The surface this nanobody covers is a patch of beta sheet and its adjoining loops on YigI, a medium/long-chain acyl-CoA thioesterase from Hydrogenophaga. Small hydrophobic side chains lie there among histidines and charged residues, including several glutamates.

Target sequence: MRTPSPITLDNPFLEHIGVRLAEWHEGYSEFHLPVRAELLNRQGVLQGGVLSTLLDVACGYAGLYSPPMHEPTHGHTVSLTVNFINKASSGLVVTKGFLVQRTRTLFFARAEAWHEGTLLLASAQGSFKLTGRSR

Starting nanobody: QVQLVESGGGLVQAGGSLRLSCAASGITVSRYATAWYRQDPGKQRALVARIYGWGYKRYDDSVKGRFTISRDNAKNTVHLQMNSLKPEDTAVYYCNAERFATGENYWGQGTQVTVSS

Co-folded model of the target and the binder:
Amino acid sequence: MRTPSPITLDNPFLEHIGVRLAEWHEGYSEFHLPVRAELLNRQGVLQGGVLSTLLDVACGYAGLYSPPMHEPTHGHTVSLTVNFINKASSGLVVTKGFLVQRTRTLFFARAEAWHEGTLLLASAQGSFKLTGRSR
Amino acid sequence: QVQLVESGGGLVQAGGSLRLSCAASGITVSRYATAWYRQDPGKQRALVARIYGWGYKRYDDSVKGRFTISRDNAKNTVHLQMNSLKPEDTAVYYCNAERFATGENYWGQGTQVTVSS
């Protein structure tokens, strides 16, 4: 269980765009992003690339959870497939990541990005390589 | 058991103010997205204001600048300060607590707000 306090991401890009890690436990991640004007495309709609970033990170975190007192687990995206379903121009994007399955060297995850928790904006699934063992 | 208990509703003249309170038991409100919804007769509940666990706040456009949602973590309560009230604000107001990670979704019994002209 994690308290709802500011969680510093060791990721300058995510911090720059304003992404917050809201919940993180085994097999689950949840990220929040307030939509700002700088994140919109020419049509005033949240950039698909920003949504893809959120989905990628949510998948990765869902498979890489490490309890607070344990060594960090690391990994890299191998593949990510995104369906863009609805649009958003403001408000809060809530992105949920779910671990699907883990093998010795890979894991599979899915994610969903929701506007205000109620309107599905995009969904994704992907495969990831585990790299985070130290010798 | 989880319980959300609203208070602070009542009758007020247009231009006046009310403060709604939602006392929670059985959950820690800072772990939930908590909200105030309103319901008009024959309609679905509509979001008025929400506060997320980390403090981000959202408002329906019709209440921006007039209503303020807040949370007191020590007292485990959520509040809606309603200023510059209009007759159109008349409705039953419900407290809601939702946690996306678990699918938990709790509702209070509602409190009537009536704004007279």
């Amino acid at each position: 269980m994690r308290t709802p306090s500011p969680i510093t991401l060791d990721n300058p890009f995510l911090e720059h765009i304003g992404v917050r890690l809201a919940e993180w436990h085994e097999g689950y991640s949840e990220f929040h992003l307030p939509v700002r004007a700088e994140l919109l495309n020419r049509q005033g709609v949240l950039q698909g690339g920003v949504l893809s970033t959120l989905l990628d990170v949510a998948c990765g975190y869902a498979g890489l959870y490490s309890p607070p007192m344990h060594e960090p687990t690391h990994g890299h995206t191998v593949s990510l497939t995104v369906n863009f379903i609805n649009k958003a121009s403001s408000g809060l994007v809530v992105t949920k990541g779910f671990l699907v399955q883990r093998t010795r060297t890979l894991f599979f995850a899915r994610a969903e990005a929701w506007h205000e928790g109620t309107l599905l904006l995009a969904s994704a699934q992907g495969s990831f390589k585990l790299t985070g063992r130290s010798r | 058991q989880v319980q959300l208990v609203e208070s602070g509703g009542g009758l007020v003249q247009a231009g006046g103010s009310l403060r709604l309170s939602c006392a929670a038991s059985g959950i820690t409100v800072s772990r939930y997205a908590t909200a105030w919804y309103r319901q008009d007769p024959g309609k679905q509940r509509a979001l008025v204001a929400r506060i997320y666990g980390w403090g981000y706040k959202r408002y329906d456009d019709s209440v921006k600048g007039r209503f303020t949602i807040s949370r007191d973590n020590a007292k485990n309560t959520v509040h809606l300060q309603m200023n510059s009230l209009k007759p159109e604000d008349t409705a039953v107001y419900y407290c809601n607590a939702e946690r996306f990670a678990t699918g938990e979704n709790y509702w209070g019994q509602g409190t009537q707000v009536t704004v007279s002209s």

Nothing here is measured: the structures are predictions, and every binding outcome is inferred from them. Residues are numbered sequentially along each chain, without an antibody numbering scheme.

In the starting model, the binder's CDR2 loop lays Y52, W54 and Y56 over the area around target H32, P34 and L92, while its R50 and R58 pair with target E116. CDR3 contributes R99, F100 and A101. Each design modifies the best one so far, called the reference, and is compared with it. The starting nanobody is the first reference.

The first change is F100W in CDR3, where the phenylalanine rests against target E30, V94 and G117. Predicted affinity decreases. The variant has no reliable docking position, so its contacts are unknown, but the larger indole ring may be awkward to accommodate in this version of the binder.

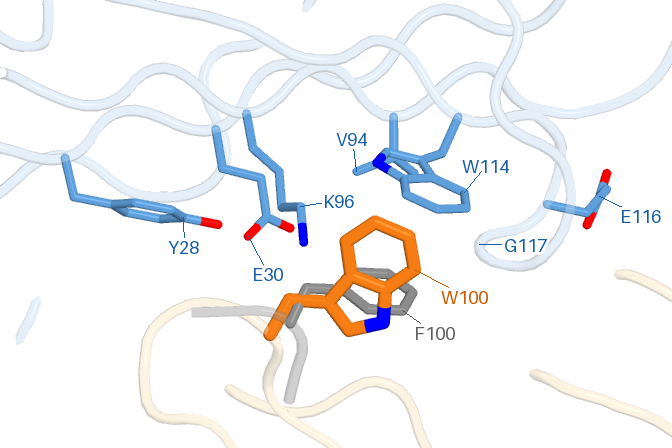
F100W, with the old side chain in gray, the new one in orange, and target residues including E30, V94 and G117 in blue. Throughout, dashed lines are the polar contacts of just the one model drawn; the text counts only contacts that most of the models share.

S30M replaces a CDR1 serine that only grazes target P4. Predicted binding is essentially unchanged, and the reference keeps serine. The methionine reaches target T3, but this contact near the end of the chain seems to add little.

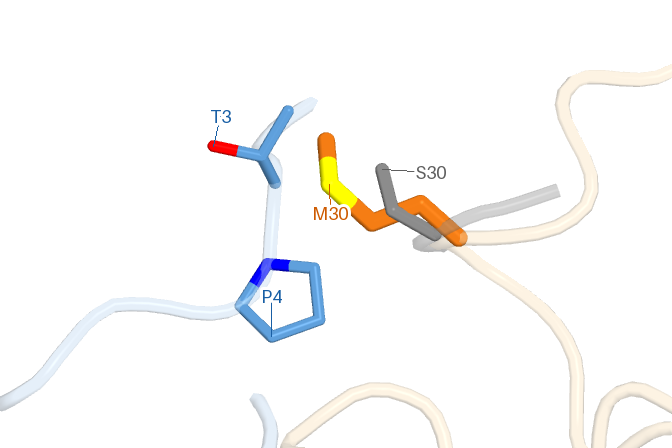
S30M beside target T3 and P4.

W54D puts aspartate in place of a CDR2 tryptophan that lies against target R20, H32 and P34 and hydrogen bonds to H32. Predicted affinity is far lower, and the binder's placement becomes uncertain. A short, charged side chain probably cannot replace the broad surface of the ring, even with a target arginine nearby.

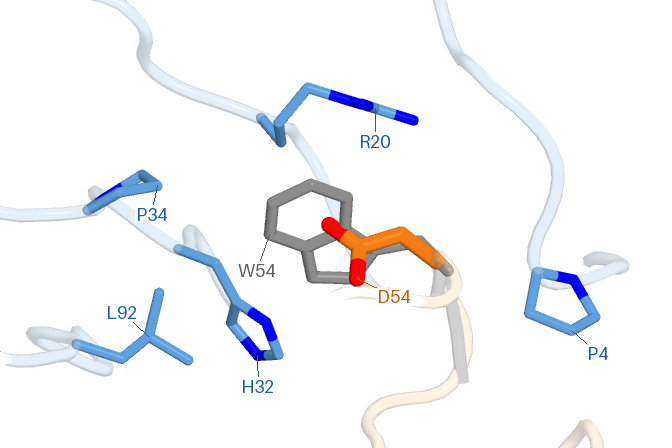
W54D overlaid on the reference pose, near target R20, H32 and P34.

The next design combines Y52H, Y56R and R99I. Binder Y52 touches target H32 and L92 and hydrogen bonds to E116, binder Y56 covers target P34 and L92, and binder R99 forms a salt bridge with target E23. Predicted binding is greatly reduced. No dependable complex emerges, and with aromatic packing and a charge pair altered together, no single change can be blamed.

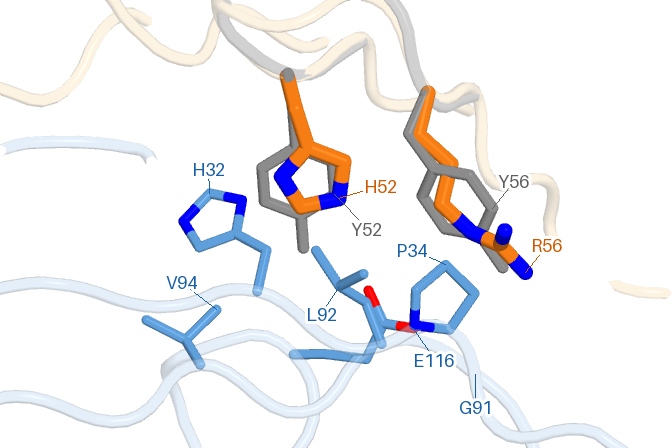
Y56R and Y52H overlaid on the reference pose, with target H32, P34, L92 and E116.

R99Y, on its own, exchanges the CDR3 arginine paired with target E23 for tyrosine. The design is far inferior by the score and cannot be placed with confidence. Tyrosine can donate a hydrogen bond but has no positive charge, so the lost salt bridge is a likely cause.

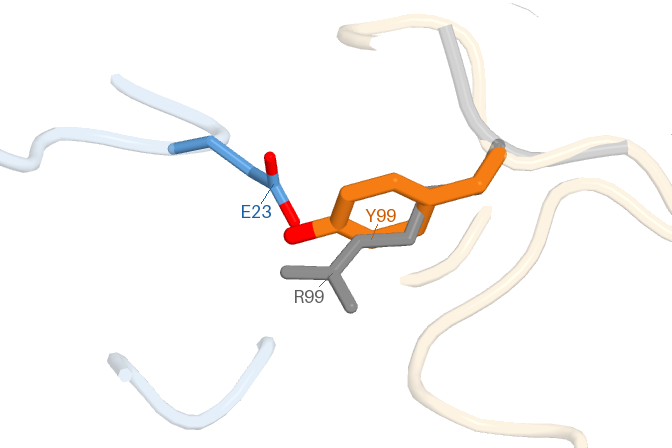
R99Y overlaid on the reference pose, next to target E23.

R99Y now appears with S30D and F100Y, which alter the serine that brushes target P4 and the ring over target E30, V94 and G117. Predicted affinity is lower, though the drop is less severe than with R99Y alone. The modelled arrangement is too uncertain to explain that difference.

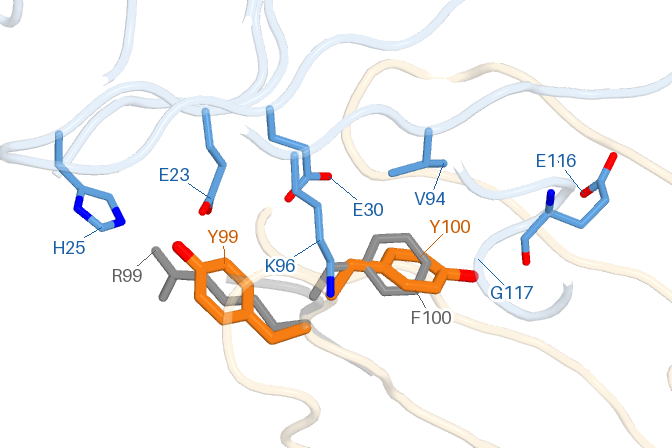
F100Y and R99Y overlaid on the reference pose, near target E23, E30 and V94.

In CDR2, R50N substitutes asparagine for an arginine that forms a salt bridge with target E116. Predicted affinity decreases sharply, leaving no clear binding mode. Asparagine is shorter and neutral, and the binder's other bridge to this glutamate, from R58, apparently does not compensate.

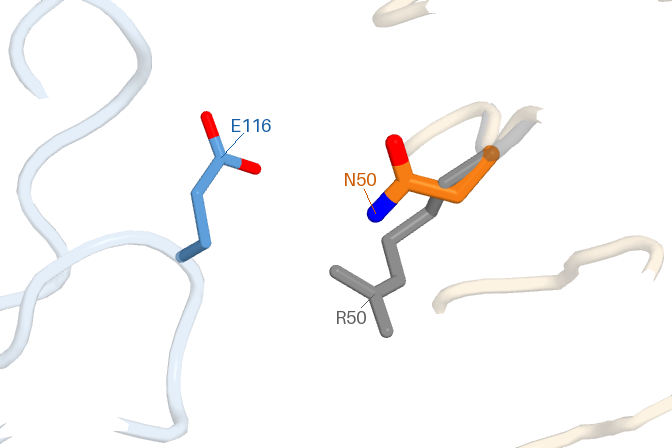
R50N overlaid on the reference pose, beside target E116.

E98V changes a CDR3 glutamate that has no consistent contact with the target. Predicted binding is improved, and this design becomes the reference. The valine makes no lasting contact either, so direct contacts do not explain the gain. Removing a negative charge may help against a glutamate-rich surface, or valine may favor a useful loop shape.

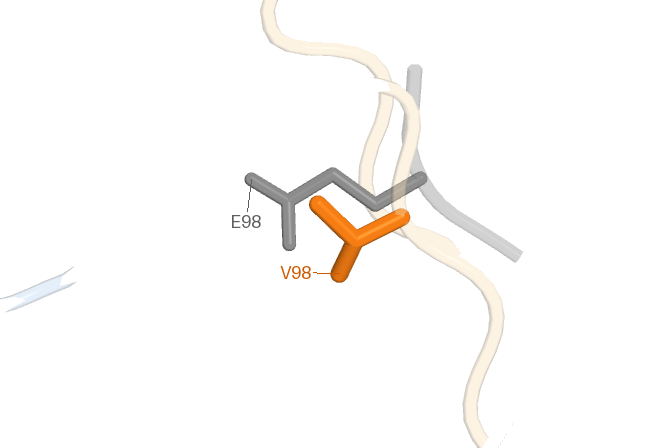
E98V, with no target residue close enough to be drawn.

With V98 carried forward, R99F places phenylalanine where arginine pairs with target E23. Predicted affinity is much lower, and the docking is unreliable. As with tyrosine, an uncharged ring seems a poor partner for the glutamate.

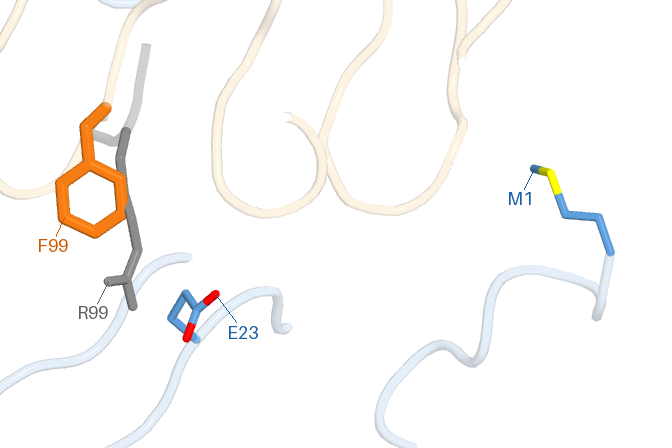
R99F with target M1 and E23.

R31W, R99Q and F100G come together. In CDR1, R31 just reaches target M1. In CDR3, R99 pairs with target E23, while F100 covers target E30, V94 and G117 and, in this reference, makes a backbone hydrogen bond to target K96. Predicted binding is strongly reduced, with no settled pose. Losing both a charge and a ring could account for it, although their effects cannot be separated from that of R31W.

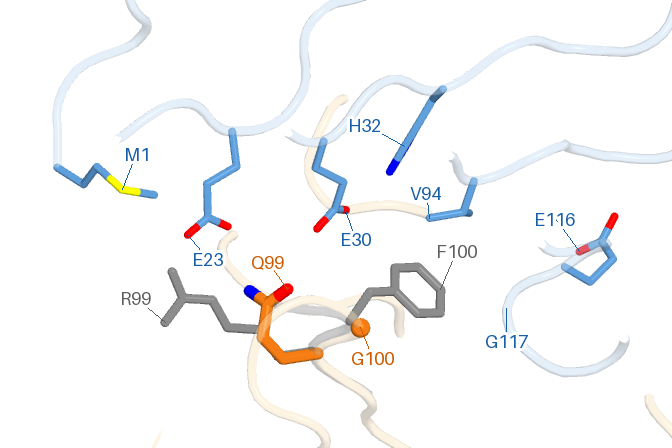
F100G and R99Q overlaid on the reference pose, near target E23, E30 and V94.

F100D alone swaps that same ring over target E30, V94 and G117 for aspartate. By the score, the result is far inferior. There is no trustworthy pose to inspect, but the change likely removes hydrophobic cover from the target's valine and brings a negative charge near its E30.

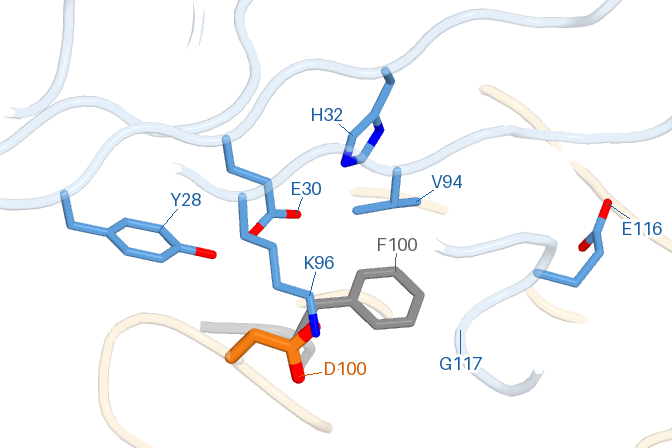
F100D among target E30, V94, K96 and G117.

Y52R replaces the CDR2 tyrosine that here contacts target L92 and hydrogen bonds to E116. Predicted affinity decreases steeply, and the complex is poorly defined. Arginine might seem a natural partner for the glutamate, but it may fit badly or crowd positive charge beside binder R50 and R58.

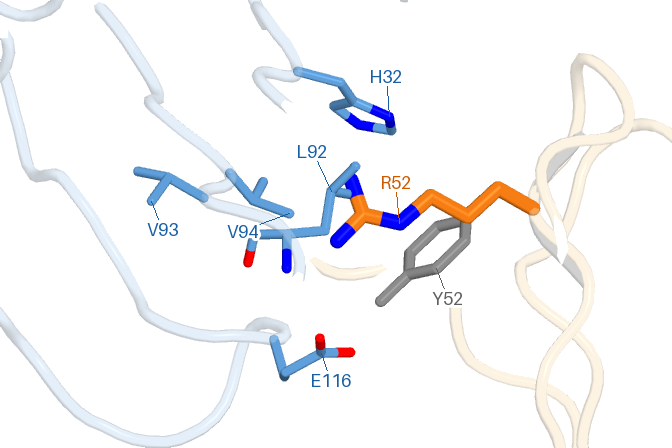
Y52R overlaid on the reference pose, with target H32, L92 and E116.

Another design joins R58Y, F100W and A101S. Binder R58 lies against target G91 and bridges to E116, binder F100 sits over target E30, V94 and G117, and binder A101 touches target Y28. Predicted affinity increases, and all three changes enter the reference.

Binder Y58 gives up the salt bridge but lies along target G91, H115 and E116. W100 keeps the old ring's partners and leans on target K96 in place of the backbone hydrogen bond. S101 retains target Y28 and adds a hydrogen bond to target E23, while the unchanged binder Y52 gains packing against target H32, V94 and E116. No one change can take the credit. Since F100W alone is unfavorable in the starting nanobody, its effect may depend on its neighbors, or the other changes may outweigh its cost.

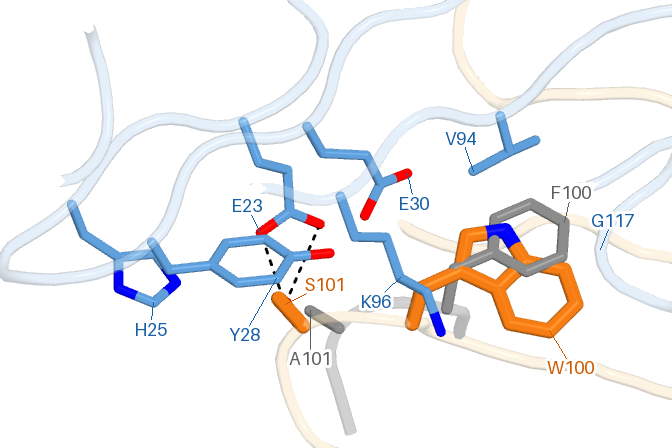
F100W and A101S with target E23, Y28, E30, V94 and K96.

W54Q introduces glutamine where the CDR2 tryptophan now spans target R20, H32, P34 and L92 and hydrogen bonds to H32. Predicted binding is greatly reduced, without a convincing pose. Glutamine is neutral and can form hydrogen bonds, so this result and W54D together suggest that the large ring itself matters.

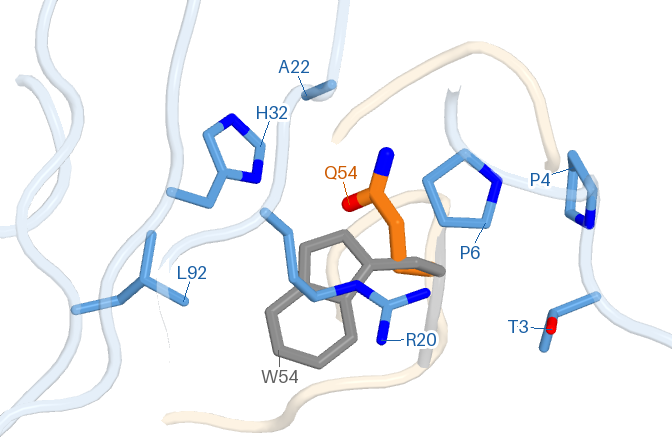
W54Q overlaid on the reference pose, near target R20, H32 and L92.

Y52T, Y58K and W100S change three binder aromatics. The first contacts target H32, L92, V94 and E116, the second G91, H115 and E116, and the third E30, V94, K96 and G117. Predicted affinity is far lower, and the binder's position is unresolved. The combined loss of ring packing is a plausible cause.

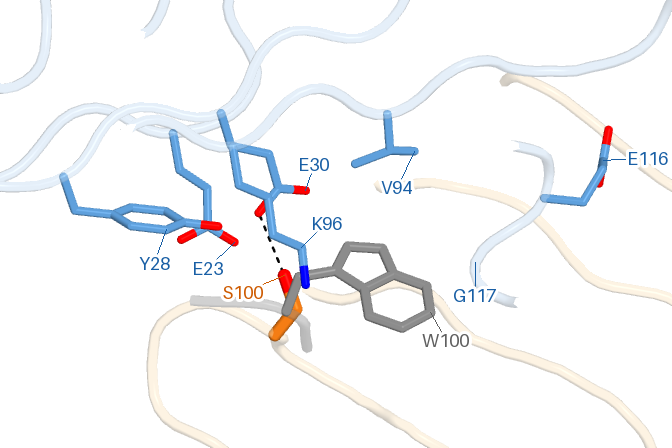
W100S with target E30, V94, K96 and G117.

Next come G55S, Y56V and R99K. Binder G55 has no regular target partner, Y56 covers target P34, G91 and L92 and hydrogen bonds to the G91 backbone, and R99 pairs with target E23. The design is far inferior by the score, with no reliable geometry. Lysine preserves the charge, but its shorter reach, the missing tyrosine ring or a less flexible CDR2 turn could each contribute.

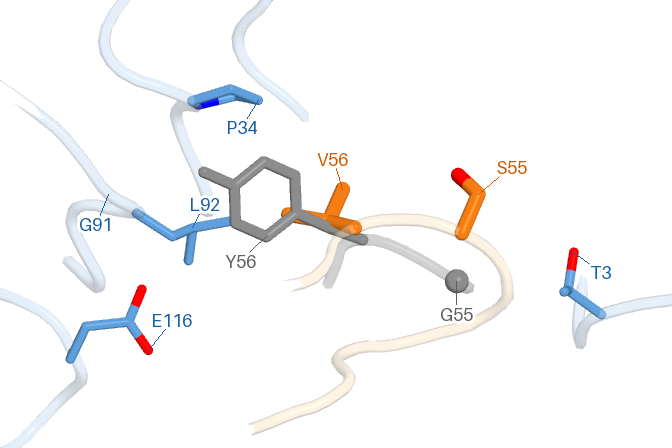
Y56V and G55S overlaid on the reference pose, near target P34, G91 and L92.

Y52H, this time alone, replaces the tyrosine that contacts target H32, L92 and V94 and both touches and hydrogen bonds to E116. Predicted affinity is higher, making this the new reference. Histidine keeps only the L92 contact and the E116 hydrogen bond, so the contacts do not explain the gain. Its compact ring may make that bond with less strain. The earlier loss with Y52H may therefore stem from Y56R or R99I, although the surrounding sequence also differs.

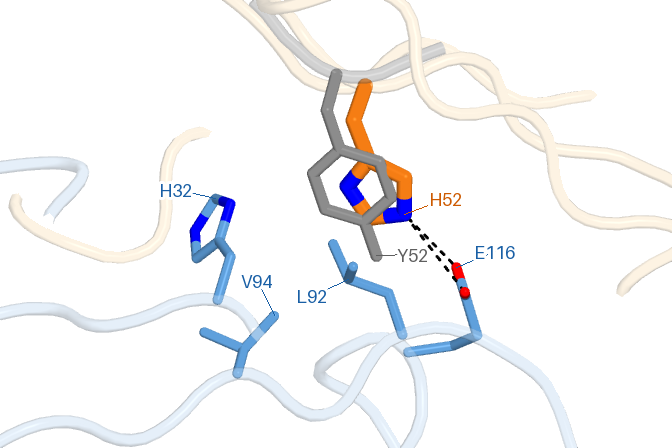
Y52H with target H32, L92, V94 and E116.

With H52 in place, Y56H, W100R and S101W alter CDR2 and CDR3 together. Binder Y56 rests on target P34, G91 and L92 and hydrogen bonds to the G91 backbone, binder W100 now covers target E30, V94, E116 and G117, and binder S101 touches target Y28 and hydrogen bonds to E23. Predicted binding is greatly reduced, so the reference stands. The pose is too uncertain to show which change is responsible. Arginine may cover the target's valine less well than an aromatic ring, tryptophan may be too bulky for the serine's place, and histidine may fall short of the tyrosine's contacts.

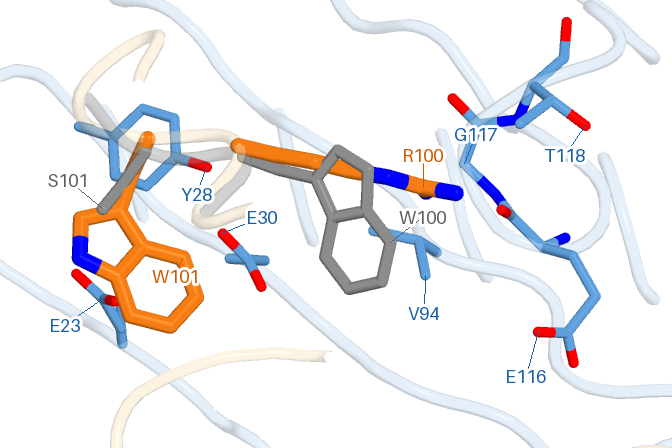
W100R and S101W overlaid on the reference pose, near target E23, Y28, E30, V94 and G117.

The best design overall carries Y52H, R58Y, E98V, F100W and A101S. Its predicted affinity is far higher than that of the starting nanobody, and its interface is modelled with confidence.

Final nanobody: QVQLVESGGGLVQAGGSLRLSCAASGITVSRYATAWYRQDPGKQRALVARIHGWGYKYYDDSVKGRFTISRDNAKNTVHLQMNSLKPEDTAVYYCNAVRWSTGENYWGQGTQVTVSS

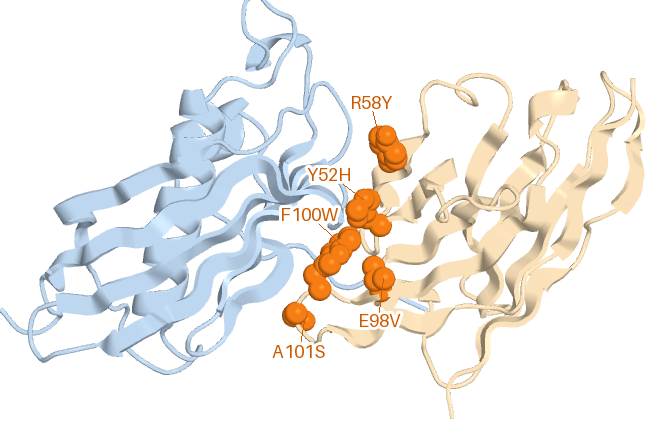
The whole final complex, with the target in pale blue, the binder in pale orange and the side chains that differ from the start as orange spheres.

On this target, the predictions favor aromatic rings spread over the sheet and loops, together with well-placed partners for the glutamates. They prefer tryptophan at binder position 54, across target R20, H32, P34 and L92, and an aromatic at 100 over target V94 and G117, either phenylalanine or tryptophan depending on context. Binder Y56 and Y58 extend the packing around target G91, although neither is tested alone.

Target E116 is best served by binder R50 and a hydrogen-bonding ring at 52, preferably histidine in the final setting, with binder Y58 and framework L47 lying against it. Target E23 calls for arginine at binder position 99, joined in the best design by a hydrogen bond from S101. Just outside the contact surface, valine is favored over glutamate at binder position 98.

The predictions argue against trading the rings at binder positions 54 and 100 for small polar or acidic side chains, replacing R50 or R99 with neutral residues, and putting arginine at 52 simply because a target glutamate is close.